# Antibody Fv design against a thioredoxin-like fold protein

The target is a thioredoxin-like fold domain-containing protein from Campylobacterales.

Target sequence (residues cited without a prefix): MKTILLVSFLFGSILMIKEQSLLKTETMTYEKALAISKQNNKPIMLKLTANNCKFCLKMENEVLSDIGVKSLLDENFITVSFNVDKEALPLNLEKSITPTFVFVDKNEKITSKLPGSWSKKDFIELLNNRI

Starting Fv (heavy chain H: and light chain L:, each numbered sequentially): VH: QVQLKQSGPGLVQPGGSLSITCTVSGFDLDDSDIHWVRQSPGKGLEWLGVIGSGGNPSYNTPFTSRLSINKDNSKSQVFFKMNSLQSNDTAIYYCARQDFDPGIGFAYWGQGTLVTVSA VL: DIQMTQSPVILSVSPGERVSFSCRASQSILQNLHWYQQRTNGSPRLLIKYATLRESGIPSRFSGSGSGTDFTLSINSVESEDIADYYCQQTERFPYTFGAGTKLELK

All structures and binding effects here are computed rather than measured.

## 1. H:D101L + L:K49R + L:E92W

In the starting template, H:Asp101 packs against Phe55 and Lys58, forms a salt bridge with Lys58 and hydrogen-bonds to Ser117. L:Lys49 pairs with Asp122, and L:Glu92 with Lys113. With these changes, predicted affinity falls.

No reliable pose emerges. Removing acidic partners of target lysines is a plausible cause, though no change is isolated.

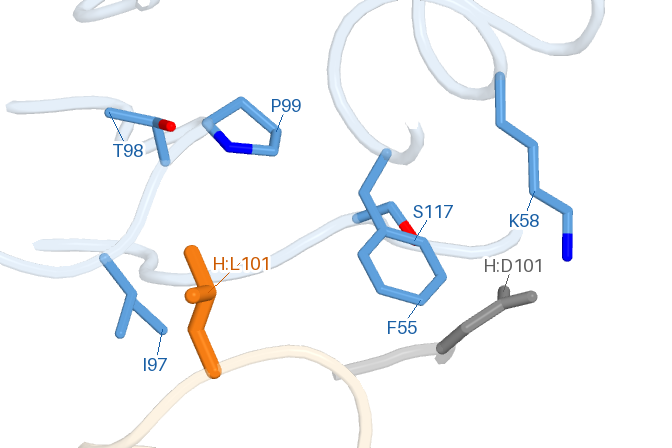
H:D101L overlaid on the template's pose near Phe55, Lys58 and Ser117, with the old side chain gray, the new one orange and target residues blue. Here and below, any dashes link polar atoms that lie close in one sampled model; the text counts only contacts that most of the models share.

## 2. H:D31Q + H:G103E + L:E92Y

H:Asp31 pairs with Lys54 and rests on Phe55, H:Gly103 shares a backbone hydrogen bond with Ser117, and L:Glu92 pairs with Lys113. The mutant ends up binding worse in the prediction.

Its placement is uncertain. Lost charge pairs or crowding near Ser117 could be responsible.

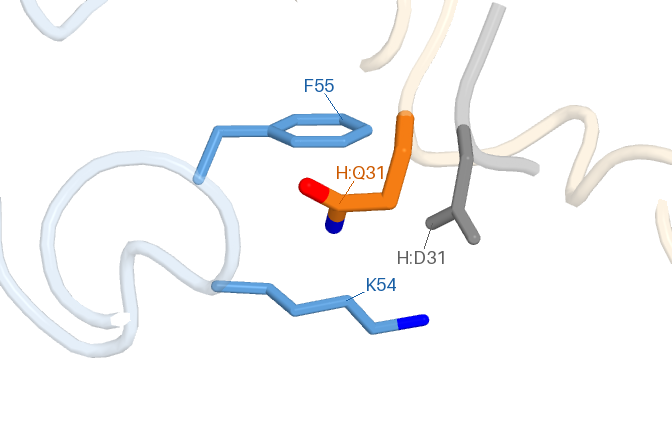
H:D31Q beside Lys54 and Phe55.

## 3. H:F100K + H:P102G

In CDR-H3, H:Phe100 lies against Phe55 and Ile97 while its backbone hydrogen-bonds to Ser117. H:Pro102 rests on Trp118. Predicted affinity: maintained, and the template stays.

H:Lys100 keeps the same contacts, probably because its long aliphatic stem substitutes for the ring. H:Gly102 trades Trp118 packing for a backbone hydrogen bond with Ser117.

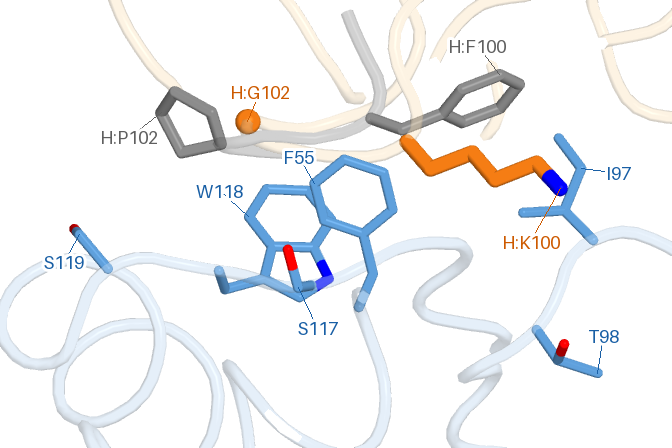
H:F100K + H:P102G near Phe55, Ile97, Ser117 and Trp118.

## 4. H:D28S

H:Asp28, in CDR-H1, has no stable target contact. Set against the template, the mutant's computed affinity comes out about even.

Serine makes no lasting contact either, suggesting that this position lies outside the interface. The change is not kept.

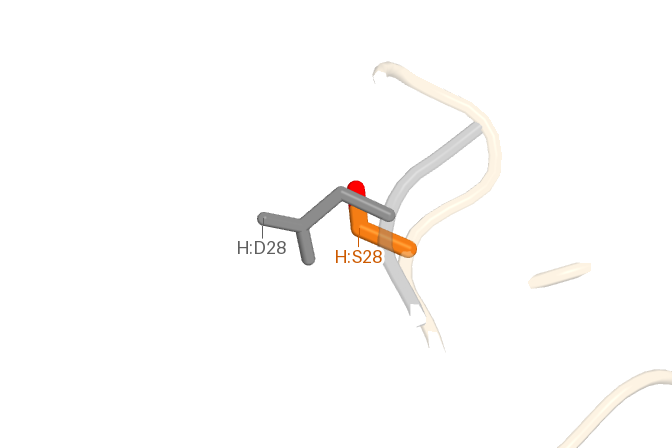
H:D28S, with no target residue close enough to draw.

## 5. H:F100I

This change puts a branched side chain in place of the ring that meets Phe55 and Ile97. Predicted affinity holds steady, and the template is unchanged.

The pose is too uncertain to assign contacts. Together with mutant 3, the result suggests that an aromatic ring is dispensable here.

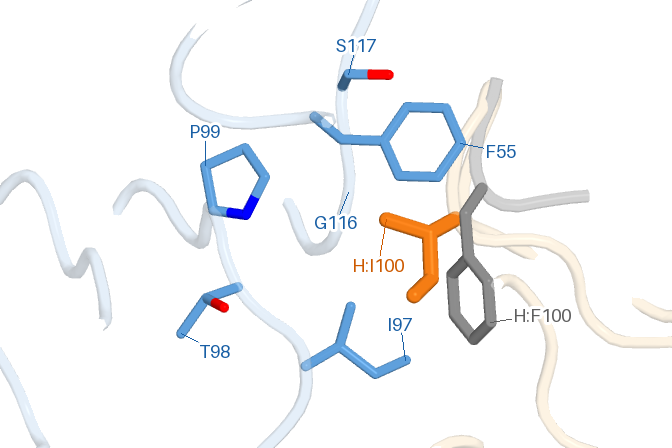
H:F100I near Phe55, Ile97 and Ser117.

## 6. H:D31K + H:D101G + L:L53F

H:Asp31 and H:Asp101 pair with Lys54 and Lys58 respectively. L:Leu53, in CDR-L2, nestles among Trp118, Asp122, Glu125 and Leu126. The binder ends up with weaker modelled binding.

Without a dependable pose, the cause stays open. Repulsion from Lys54, loss of the Lys58 salt bridge and crowding by L:Phe53 are all candidates.

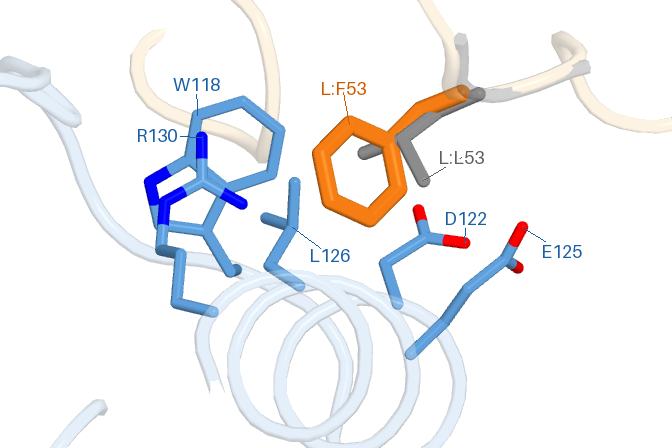
L:L53F overlaid on the template's pose near Trp118, Asp122, Glu125 and Leu126.

## 7. H:P102G + H:I104L + L:T52F

H:Pro102 contacts Trp118, H:Ile104 contacts Pro115 and Trp118, and L:Thr52 only grazes Glu125 and Asn129. Predicted affinity: improved. This mutant becomes the template.

L:Phe52 packs against the helical residues Glu125, Leu126 and Asn129. H:Gly102 bonds to the Ser117 backbone, and H:Leu104 keeps only Pro115. Elsewhere, H:Gly103 loses its Ser117 bond and H:Asp101 its packing on Lys58. Better coverage of the helix may outweigh these losses, although the credit cannot be divided among the changes.

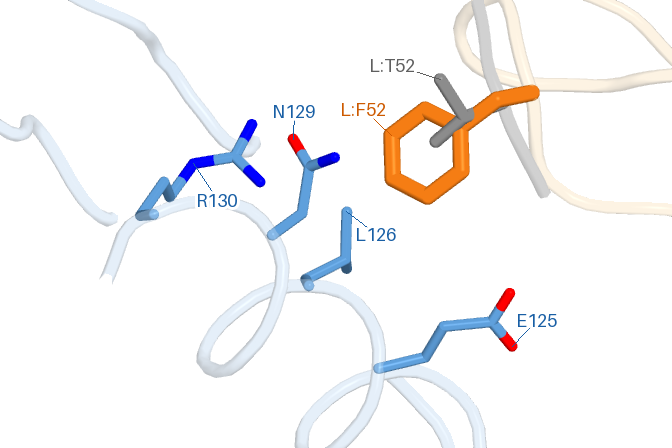
L:T52F beside Glu125, Leu126, Asn129 and Arg130.

## 8. H:F100Y + H:L104N + L:F52H

H:Phe100 packs against Phe55 and Ile97, H:Leu104 against Pro115, and L:Phe52 against Glu125, Leu126 and Asn129. The mutant's computed affinity comes out behind the template's.

No trustworthy pose is available. Each change makes a hydrophobic contact residue more polar, which may raise the cost of burying it.

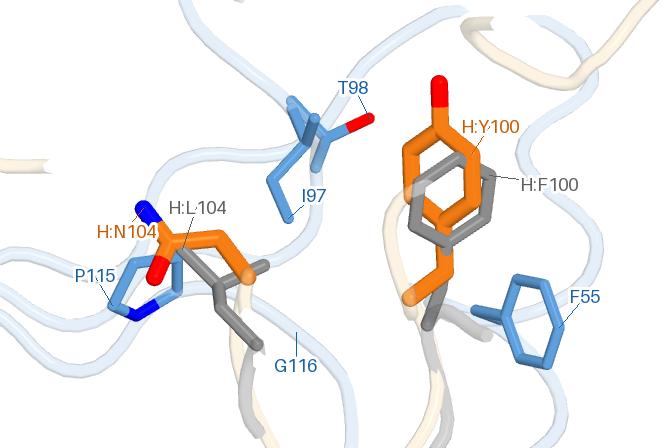
H:F100Y + H:L104N near Phe55, Ile97 and Pro115.

## 9. L:T91N

L:Thr91, in CDR-L3, makes no persistent target contact. With this change, predicted affinity rises, and the mutant becomes the template.

L:Asn91 has no steady contact either. H:Leu104 gains packing on Ile97, while L:Tyr50 loses its Leu126 contact and its hydrogen bond to the Lys113 backbone. The loops may settle differently, but the contacts do not clearly explain the gain.

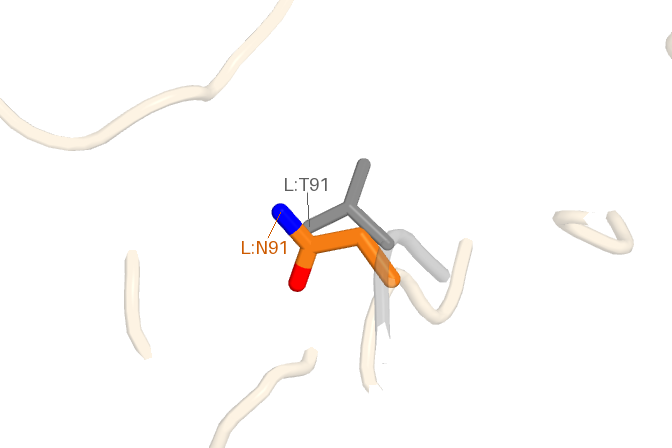
L:T91N, with no target residue close enough to draw.

## 10. L:F52Y

This change adds a hydroxyl to the ring lying on Glu125, Leu126 and Asn129. The binder is predicted to end up binding worse.

L:Tyr52 keeps that packing and hydrogen-bonds to Arg130. L:Tyr50 regains its Lys113 and Leu126 contacts but leaves Pro115, and L:Gln31 loses a hydrogen bond to Asn129. The new bond may not repay the cost of desolvating the hydroxyl and disturbing its neighbors.

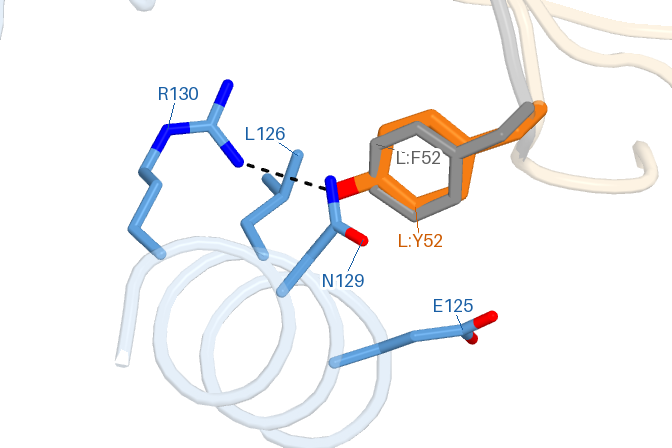
L:F52Y beside Glu125, Leu126, Asn129 and Arg130.

## 11. H:S32D + H:G105R

Neither H:Ser32 in CDR-H1 nor H:Gly105 in CDR-H3 touches the target consistently. Predicted affinity: greatly improved. Both changes enter the template.

The new residues also lack stable target contacts, but H:Gly103 recovers its backbone bond with Ser117. They may stabilize a favorable CDR-H3 shape, though the contacts alone hardly account for so large a gain.

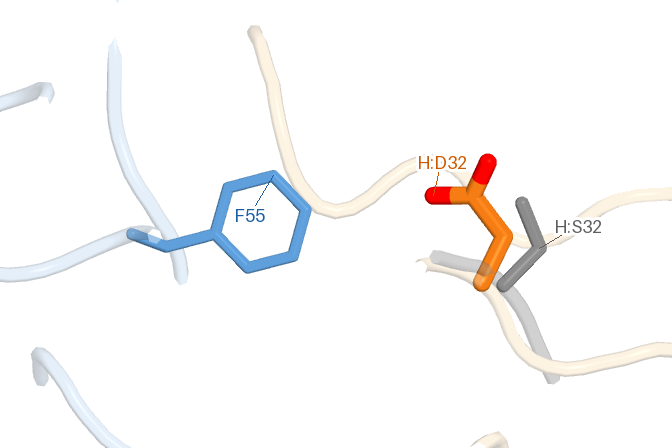
H:S32D with Phe55.

## 12. H:G102S + H:G103A + L:Y50V

Both glycines hydrogen-bond to the Ser117 backbone, and L:Tyr50 covers Leu114, Pro115 and Trp118. Against the template, modelled affinity comes out far behind.

H:Ser102 merely brushes Ser117, H:Ala103 rests on Trp118 instead, and L:Val50 reaches only Trp118. Glycine probably permits a close backbone approach that side chains hinder, and valine appears too short to replace the ring. Either loss could dominate.

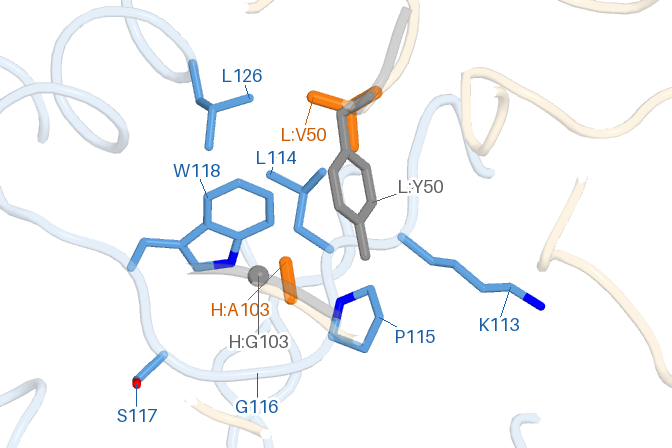
L:Y50V + H:G103A near Leu114, Pro115, Ser117 and Trp118.

## 13. H:Q98E + H:D101E + L:I29V

H:Asp101 now packs against and pairs with Lys58, and hydrogen-bonds to Ser117. H:Gln98 and L:Ile29 have no stable target contacts. With these changes, predicted affinity rises, and all three join the template.

H:Glu101 keeps Lys58, adds Phe55 and gives up the Ser117 bond. Its extra methylene may improve the fit, but H:Glu98 and L:Val29, still without steady contacts, could contribute indirectly.

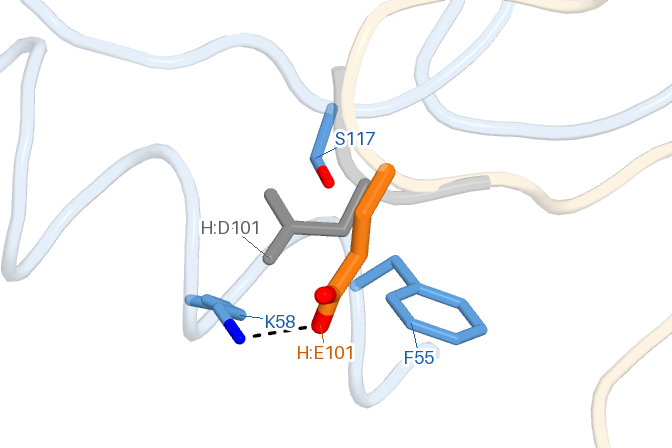
H:D101E beside Phe55, Lys58 and Ser117.

## 14. H:E101D + H:L104G

H:Glu101 engages Phe55 and Lys58, while H:Leu104 sits against Ile97 and Pro115. The mutant ends up with far weaker predicted binding.

H:Asp101 retains those contacts and restores the Ser117 bond, whereas H:Gly104 holds no contact. Losing leucine's hydrophobic packing is the likelier cause, although the return to aspartate may also cost something.

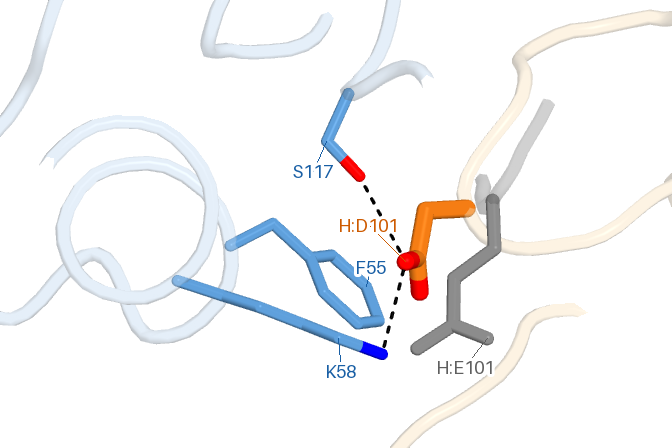
H:E101D beside Phe55, Lys58 and Ser117.

## 15. L:F52P

L:Phe52 covers Glu125, Leu126 and Asn129. Predicted affinity with proline: greatly worsened.

L:Pro52 only skims Glu125 and Asn129, and L:Gln31 loses its bond to Asn129. Lost packing probably explains the drop, and proline may also distort CDR-L2.

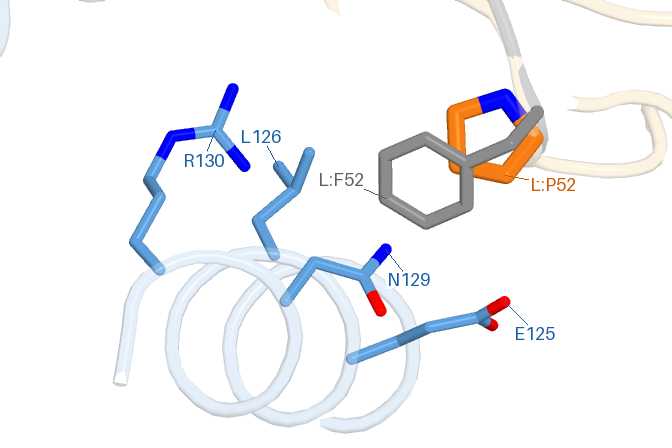
L:F52P beside Glu125, Leu126, Asn129 and Arg130.

## Final design

Mutant 13 is the best design, with predicted binding far better than the start. It carries H:S32D + H:Q98E + H:D101E + H:P102G + H:I104L + H:G105R + L:I29V + L:T52F + L:T91N, and its interface is modelled with confidence.

Final sequence: VH: QVQLKQSGPGLVQPGGSLSITCTVSGFDLDDDDIHWVRQSPGKGLEWLGVIGSGGNPSYNTPFTSRLSINKDNSKSQVFFKMNSLQSNDTAIYYCAREDFEGGLRFAYWGQGTLVTVSA VL: DIQMTQSPVILSVSPGERVSFSCRASQSVLQNLHWYQQRTNGSPRLLIKYAFLRESGIPSRFSGSGSGTDFTLSINSVESEDIADYYCQQNERFPYTFGAGTKLELK

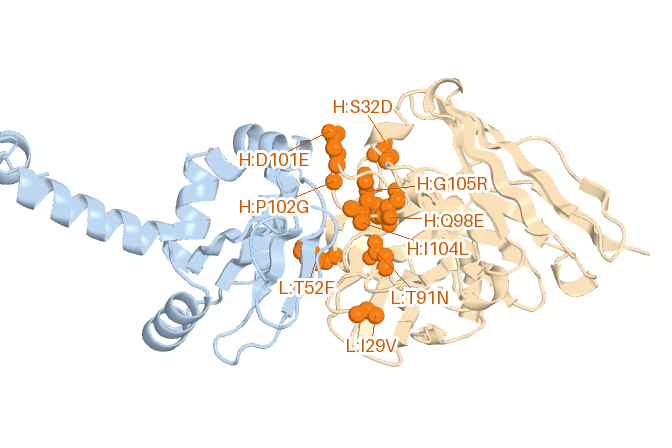
The final complex, with the target pale blue, the binder pale orange and side chains that differ from the start as orange spheres.

## What the target wants

The predictions favor hydrophobic packing at three places: L:Phe52, beside L:Leu53, on the helix around Leu126; L:Tyr50 over Leu114, Pro115 and Trp118; and H:Leu104 against Ile97 and Pro115. The evidence is cleanest for L:Phe52, where tyrosine and proline each lower predicted affinity on their own. H:Phe100 appears more tolerant of substitution.

They also favor glycines at H:102 and H:103 for backbone bonding to Ser117, along with complementary charges: H:Asp31 for Lys54, H:Glu101 for Lys58, L:Glu92 for Lys113 and L:Lys49 for Asp122. These preferences rest on combined changes. Positions without direct contacts deserve attention too, as L:Asn91 and the H:Asp32 and H:Arg105 combination show.

The predictions argue against removing the acids that face target lysines, adding side chains to the glycine pair, and making the main packing residues smaller or more polar, even when that offers a new hydrogen bond.